Substitutions in a minibinder against a DUF1048 protein

The starting design is a 76-residue helical minibinder set against a DUF1048 domain-containing protein from Amylolactobacillus, or possibly one domain of it.

Target: MENILKKLVGDKKEYSEYKARLAKLPHDYAVAYAAIERYIYNFAAGDGIMTVIYDGLGIFEQAAADNVPLKDVVGEDSVEFATELVNNYPEQMWIVKQQNKLRRTIKELE

Starting design: DIAELKALLKLIEKLIQHGNVAAVNSLINAYQDGDDYAFLVFIFNLIADKDDEEQKKILEELKKEVEEEIKKEESQ

The binder's third helix lies across the site, from target K12 and Y15 to the loop at A45 and G46. Its second helix meets target R38, Y41 and N42, and its fourth covers target I4, L5 and L8. All structures and changes in binding described here are predictions, not measurements. Each mutant is made from and compared with the current lead, initially the starting design. Residues belong to the binder unless assigned to the target.

1. I43P replaces a third-helix isoleucine that grazes target L8. The substitution is computed to be unfavorable, and no reliable pose emerges. Proline lacks a backbone NH and probably disturbs the helix.

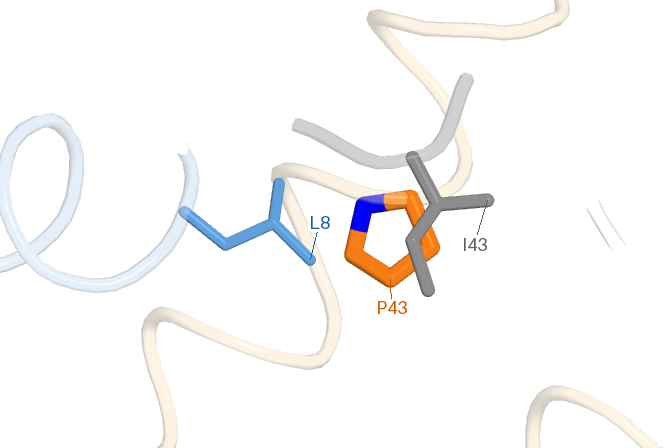
I43P beside target L8, with the old side chain gray, the new one orange and target residues blue. Here and below, any dashes link polar atoms that lie close in one sampled model; the text follows the consensus of the predictions, so the two can differ.

2. A38D, F42K and E65K are combined. A38 rests on target K12, F42 on target D11, K12, Y15 and M50, and E65 hydrogen-bonds to the backbone of target I4 and L5. The mutant is computed to be strongly unfavorable, with its placement uncertain. Charging two nonpolar contact positions may be costly.

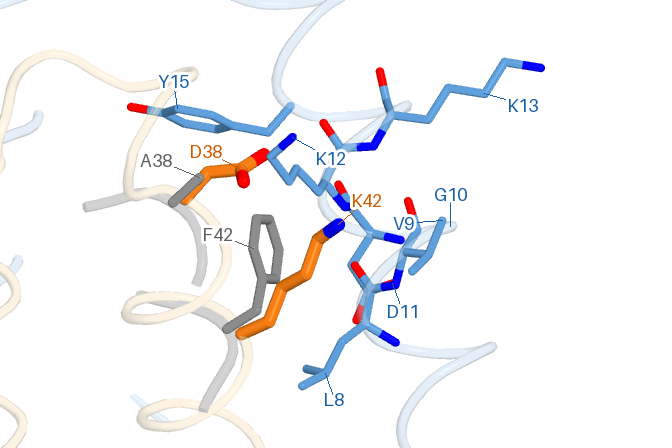
F42K and A38D, laid onto the earlier pose, near target D11, K12 and Y15.

3. D51W changes a loop aspartate with no lasting target contact. The computed effect is strongly unfavorable and the pose unresolved. Contacts do not explain this result.

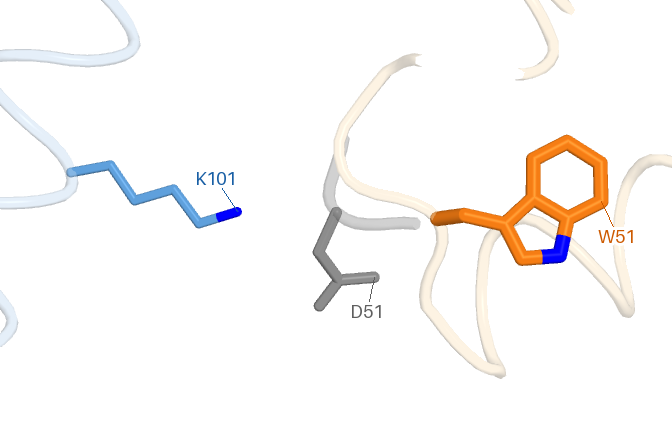
D51W, laid onto the earlier pose, near target K101.

4. F42Y, L46F and I58F enlarge three side chains: F42 by target Y15 and M50, L46 against target K7, and fourth-helix I58, which brushes target I4. Together they are computed to be highly unfavorable, without a dependable pose. Crowding is a possible cause.

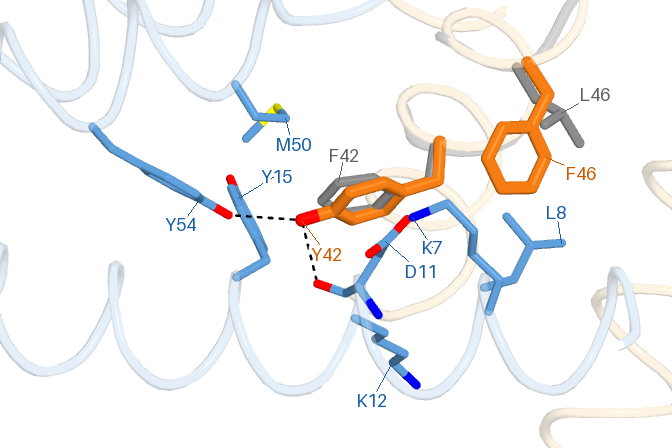
F42Y and L46F near target K7, Y15 and M50.

5. E4P and L62F alter a first-helix glutamate paired with target K12 and a fourth-helix leucine touching target I4, L5 and L8. The pair is computed to be unfavorable and cannot be placed reliably. Either losing the salt bridge or overfilling the hydrophobic patch could be responsible.

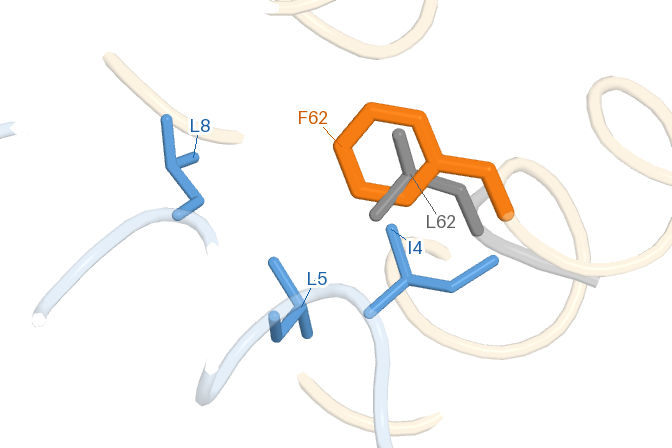
L62F beside target I4, L5 and L8.

6. E4L, Q32N and D49A replace the same glutamate and two loop residues that lightly touch target R38 and K97, respectively. The computed outcome is strongly unfavorable, with no clear binding mode. Removing two acids near target lysines may weaken electrostatic attraction.

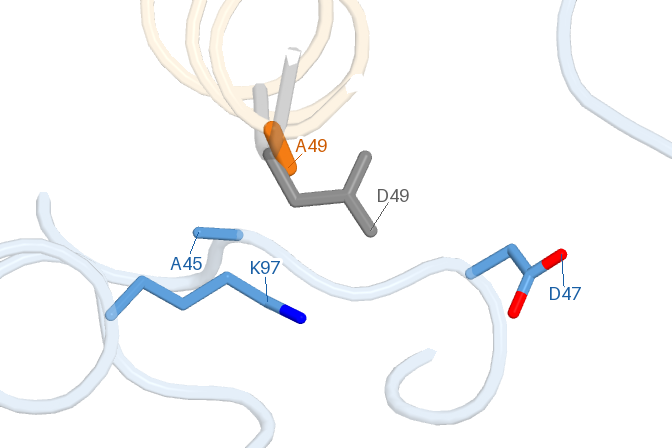
D49A near target A45, D47 and K97.

7. F42Y alone adds a hydroxyl to the ring lying against target D11, K12, Y15 and M50. It is computed to be unfavorable, and the pose is uncertain. The site may lack room for the hydroxyl. The larger penalty in mutant 4 suggests that L46F or I58F adds a cost of its own.

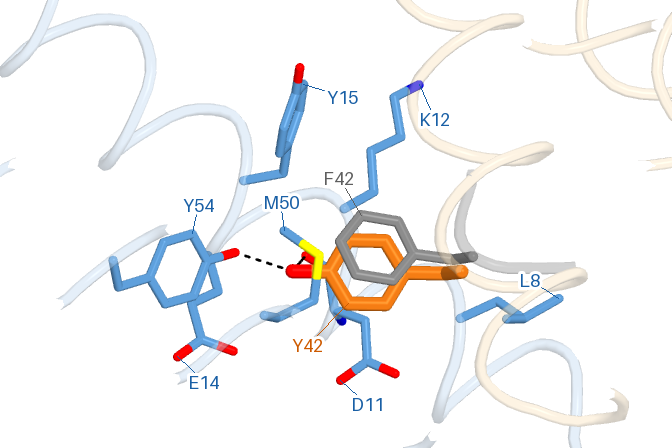
F42Y among target D11, K12, Y15 and M50.

8. N25R and D51H change a second-helix asparagine skimming target Y41 and N42, and the noncontacting loop aspartate. This mutant is computed to be highly unfavorable and has no reliable pose. It shares the loss of D51 with mutant 3, so that residue may support the loop or contribute useful charge.

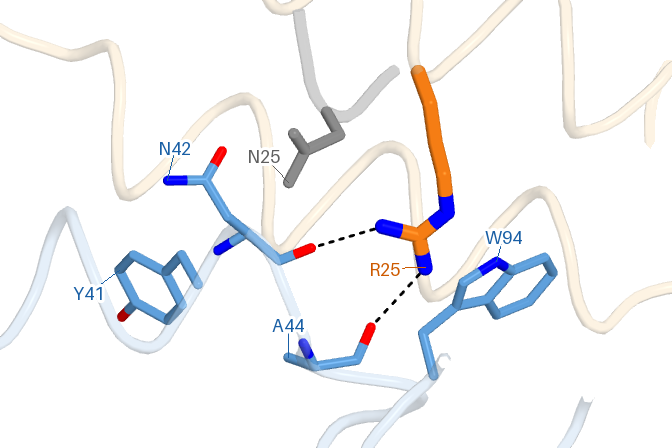
N25R near target Y41, N42 and W94.

9. F39Y adds a hydroxyl to a third-helix ring resting on target K12. The substitution is computed to be strongly favorable, and the mutant becomes the current lead. Y39 touches target L8 as well as K12. Tyrosine plausibly suits this boundary between nonpolar and charged surface, although no new hydrogen bond accounts for the gain.

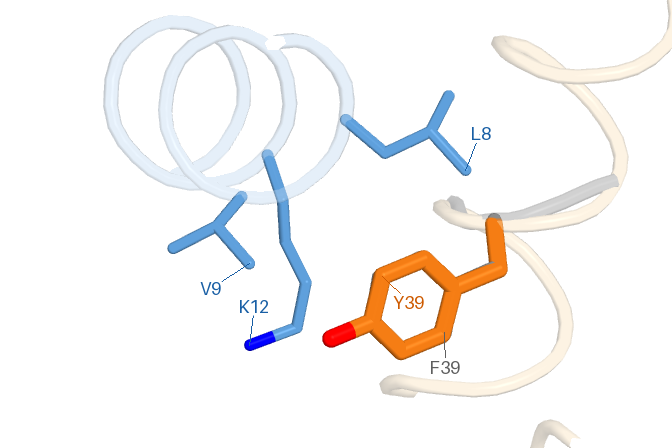
F39Y beside target L8, V9 and K12.

10. Q17E, N25R and F42P come together. First-helix Q17 has no steady contact, N25 now hydrogen-bonds to the backbone of target Y41, and F42 touches target D11, Y15 and M50. The result is computed to be unfavorable. R25 keeps the hydrogen bond, but P42 exchanges target Y15 and M50 for L8 and K12, and the D35 salt bridge to target K12 disappears. Proline may distort the third helix.

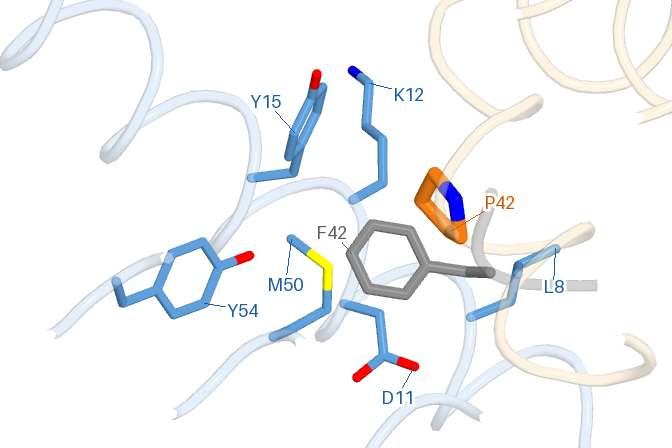
F42P near target L8, D11, K12, Y15 and M50.

11. N45A shortens a third-helix asparagine that hydrogen-bonds to the backbone of target G46. Its computed effect is strongly unfavorable. Alanine only grazes target G46 and D47, and L46 loses target K7. The amide probably anchors the helix to exposed backbone in the target loop.

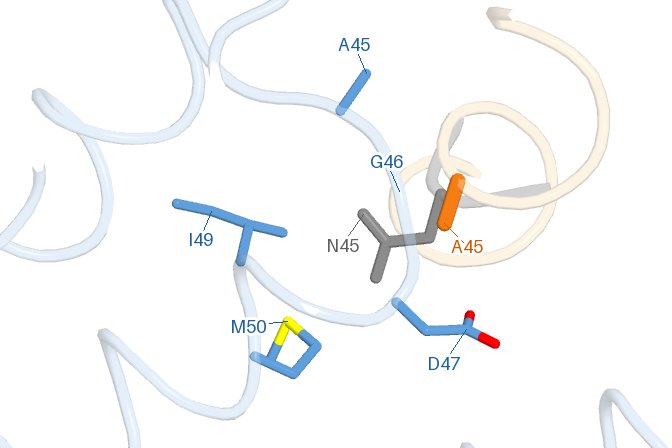
N45A beside target A45, G46 and D47.

12. N25R and N45A replace the asparagines bonded to the backbone of target Y41 and G46, respectively. The pair is computed to be highly unfavorable. Both hydrogen bonds vanish, leaving only glancing contacts at these positions. N45A could by itself explain the penalty.

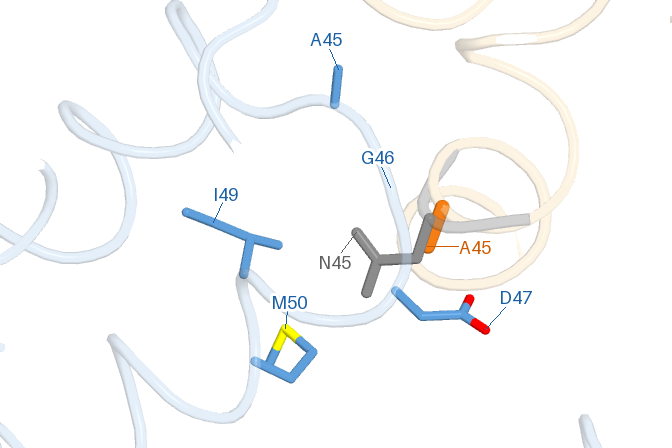
N45A near target G46, D47 and M50.

13. N45A is paired with E65Q. N45 bonds to target G46, while E65 binds the backbone of target I4 and L5 and lies near the like-charged target E2. The computed change is strongly unfavorable. Q65 keeps its backbone bonds and adds one to target E2, but any relief of repulsion apparently cannot offset losing the N45 amide.

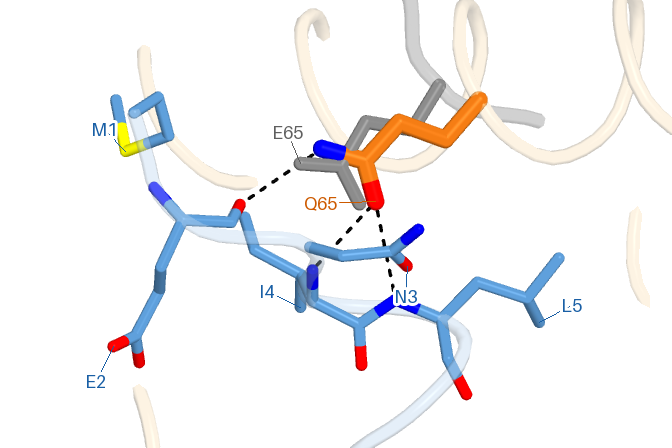
E65Q beside target E2, N3, I4 and L5.

14. A48R lengthens a third-helix alanine that sits against target W94. It is computed to be very unfavorable. Arginine retains that contact and adds a hydrogen bond to the backbone of target A44, so the contacts offer no explanation. The cost of confining a long, charged side chain may outweigh the bond.

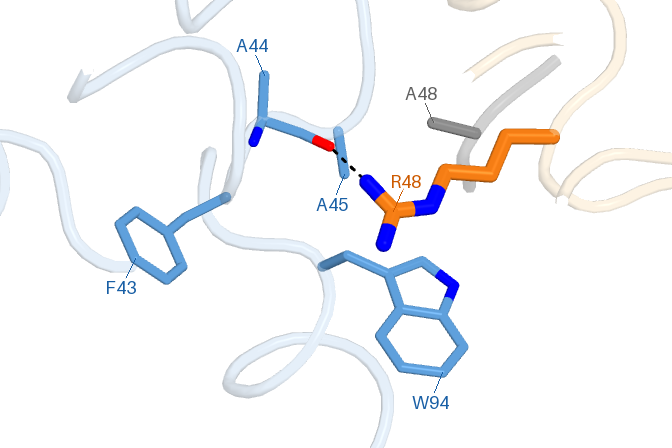
A48R near target A44, A45 and W94.

15. N25R, A30T and F44L are combined. N25 bonds to the backbone of target Y41, second-helix A30 has no lasting contact, and third-helix F44 touches target A45 and W94. The set is computed to be favorable and is carried forward. R25 and L44 both lie against target W94, T30 remains off the interface, and D33 gains a salt bridge to target R38. The smaller leucine may let arginine reach the tryptophan, but no substitution here is tested alone.

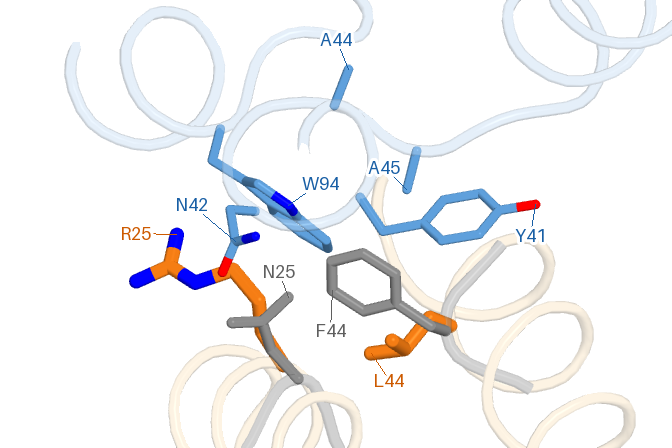
F44L and N25R near target Y41, A45 and W94.

16. F42P alone removes the ring touching target D11, K12, Y15 and M50. The computed result is unfavorable. Proline keeps only target D11 and K12. Although V41 picks up target Y15 and M50, both Y31 and D33 lose their bonds to target R38, consistent with a distorted helix shifting the preceding loop.

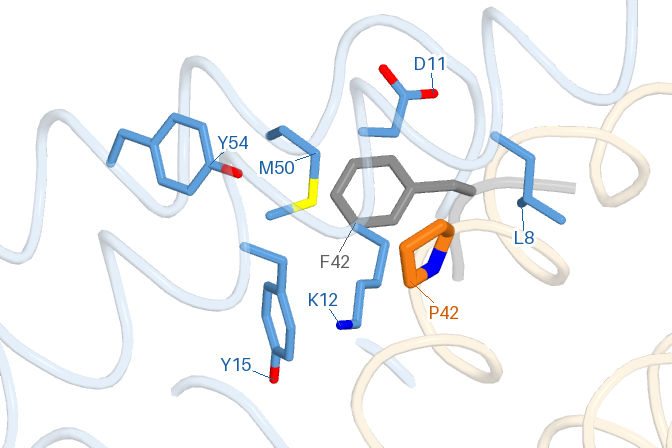
F42P among target D11, K12, Y15 and M50.

17. F42V and E65Q change the same ring and the glutamate bound to the backbone of target I4 and L5. The pair is computed to be favorable and becomes the current lead. V42 touches target L8, D11 and K12, V41 takes over target Y15 and M50, and Q65 preserves the backbone bonds. Valine may allow closer packing while keeping the backbone NH that proline lacks, though the two substitutions' contributions cannot be separated.

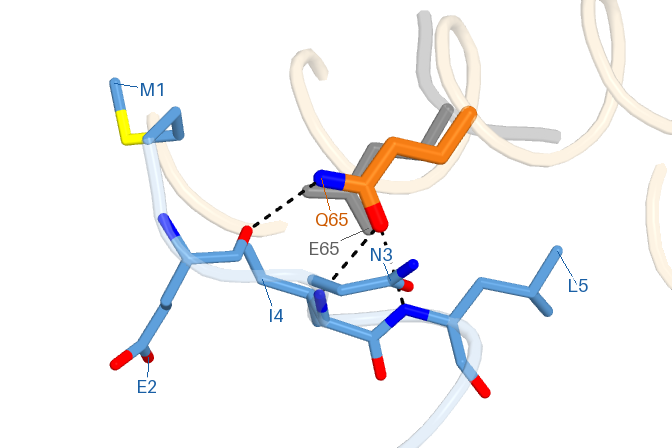
E65Q near target N3, I4 and L5.

18. I43E puts an acid in place of the isoleucine now packed against target L8. This is computed to be strongly unfavorable, with no reliable pose. Like the earlier proline, glutamate probably fails to provide the nonpolar support needed here.

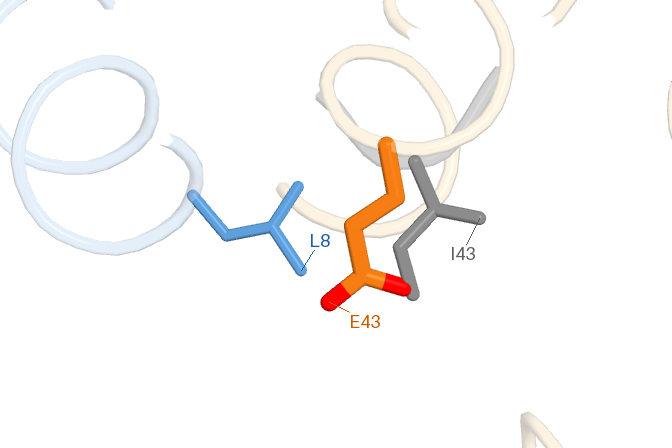
I43E beside target L8.

19. L5I, D33W and D35W alter a first-helix leucine grazing target L5, a loop aspartate paired with target K19 and R38, and a third-helix aspartate paired with target K12. The mutant is computed to be highly unfavorable. None of the new side chains makes a steady contact, and N45 loses its bond to target G46. The missing salt bridges are a likely cause.

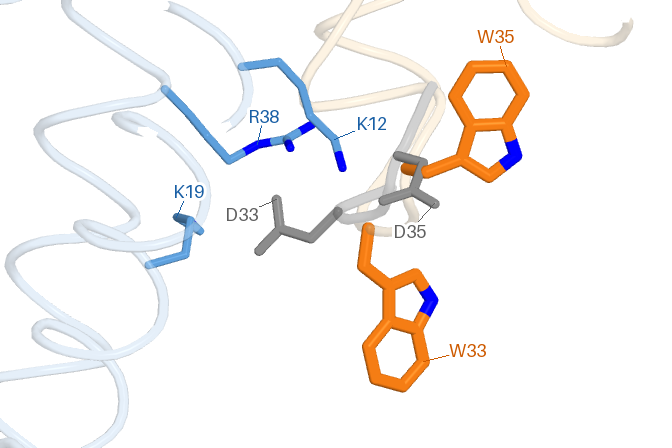
D33W and D35W near target K12, K19 and R38.

The best design overall is mutant 17, carrying N25R, A30T, F39Y, F42V, F44L and E65Q. Its predicted binding is much more favorable than that of the starting design, and its interface is modelled with confidence.

Final design: DIAELKALLKLIEKLIQHGNVAAVRSLINTYQDGDDYAYLVVILNLIADKDDEEQKKILEELKKQVEEEIKKEESQ

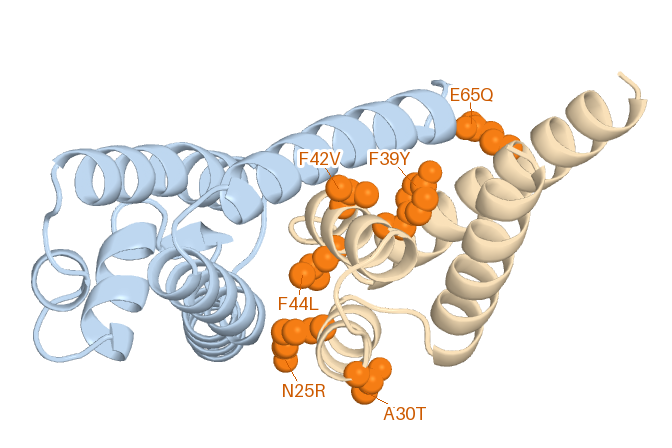
The final complex, with the target pale blue, the binder pale orange and the substituted side chains as orange spheres.

The predictions favor an intact third helix with nonpolar V41, V42 and I43 covering target L8, Y15 and M50, and tyrosine at 39 against target L8 and K12. They favor asparagine at 45 for hydrogen bonds to the target G46–D47 loop, and alanine over arginine at 48. With less certainty, because these positions change only in combinations, they support R25 and L44 against target W94, L62 on target I4, L5 and L8, glutamine at 65 for the target's N-terminal backbone, and acids at 4, 33 and 35 facing target K12, K19 and R38. They disfavor proline at 42 or 43, tyrosine at 42, an acid at 43, loss of the amide at 45, and tryptophan in place of D51.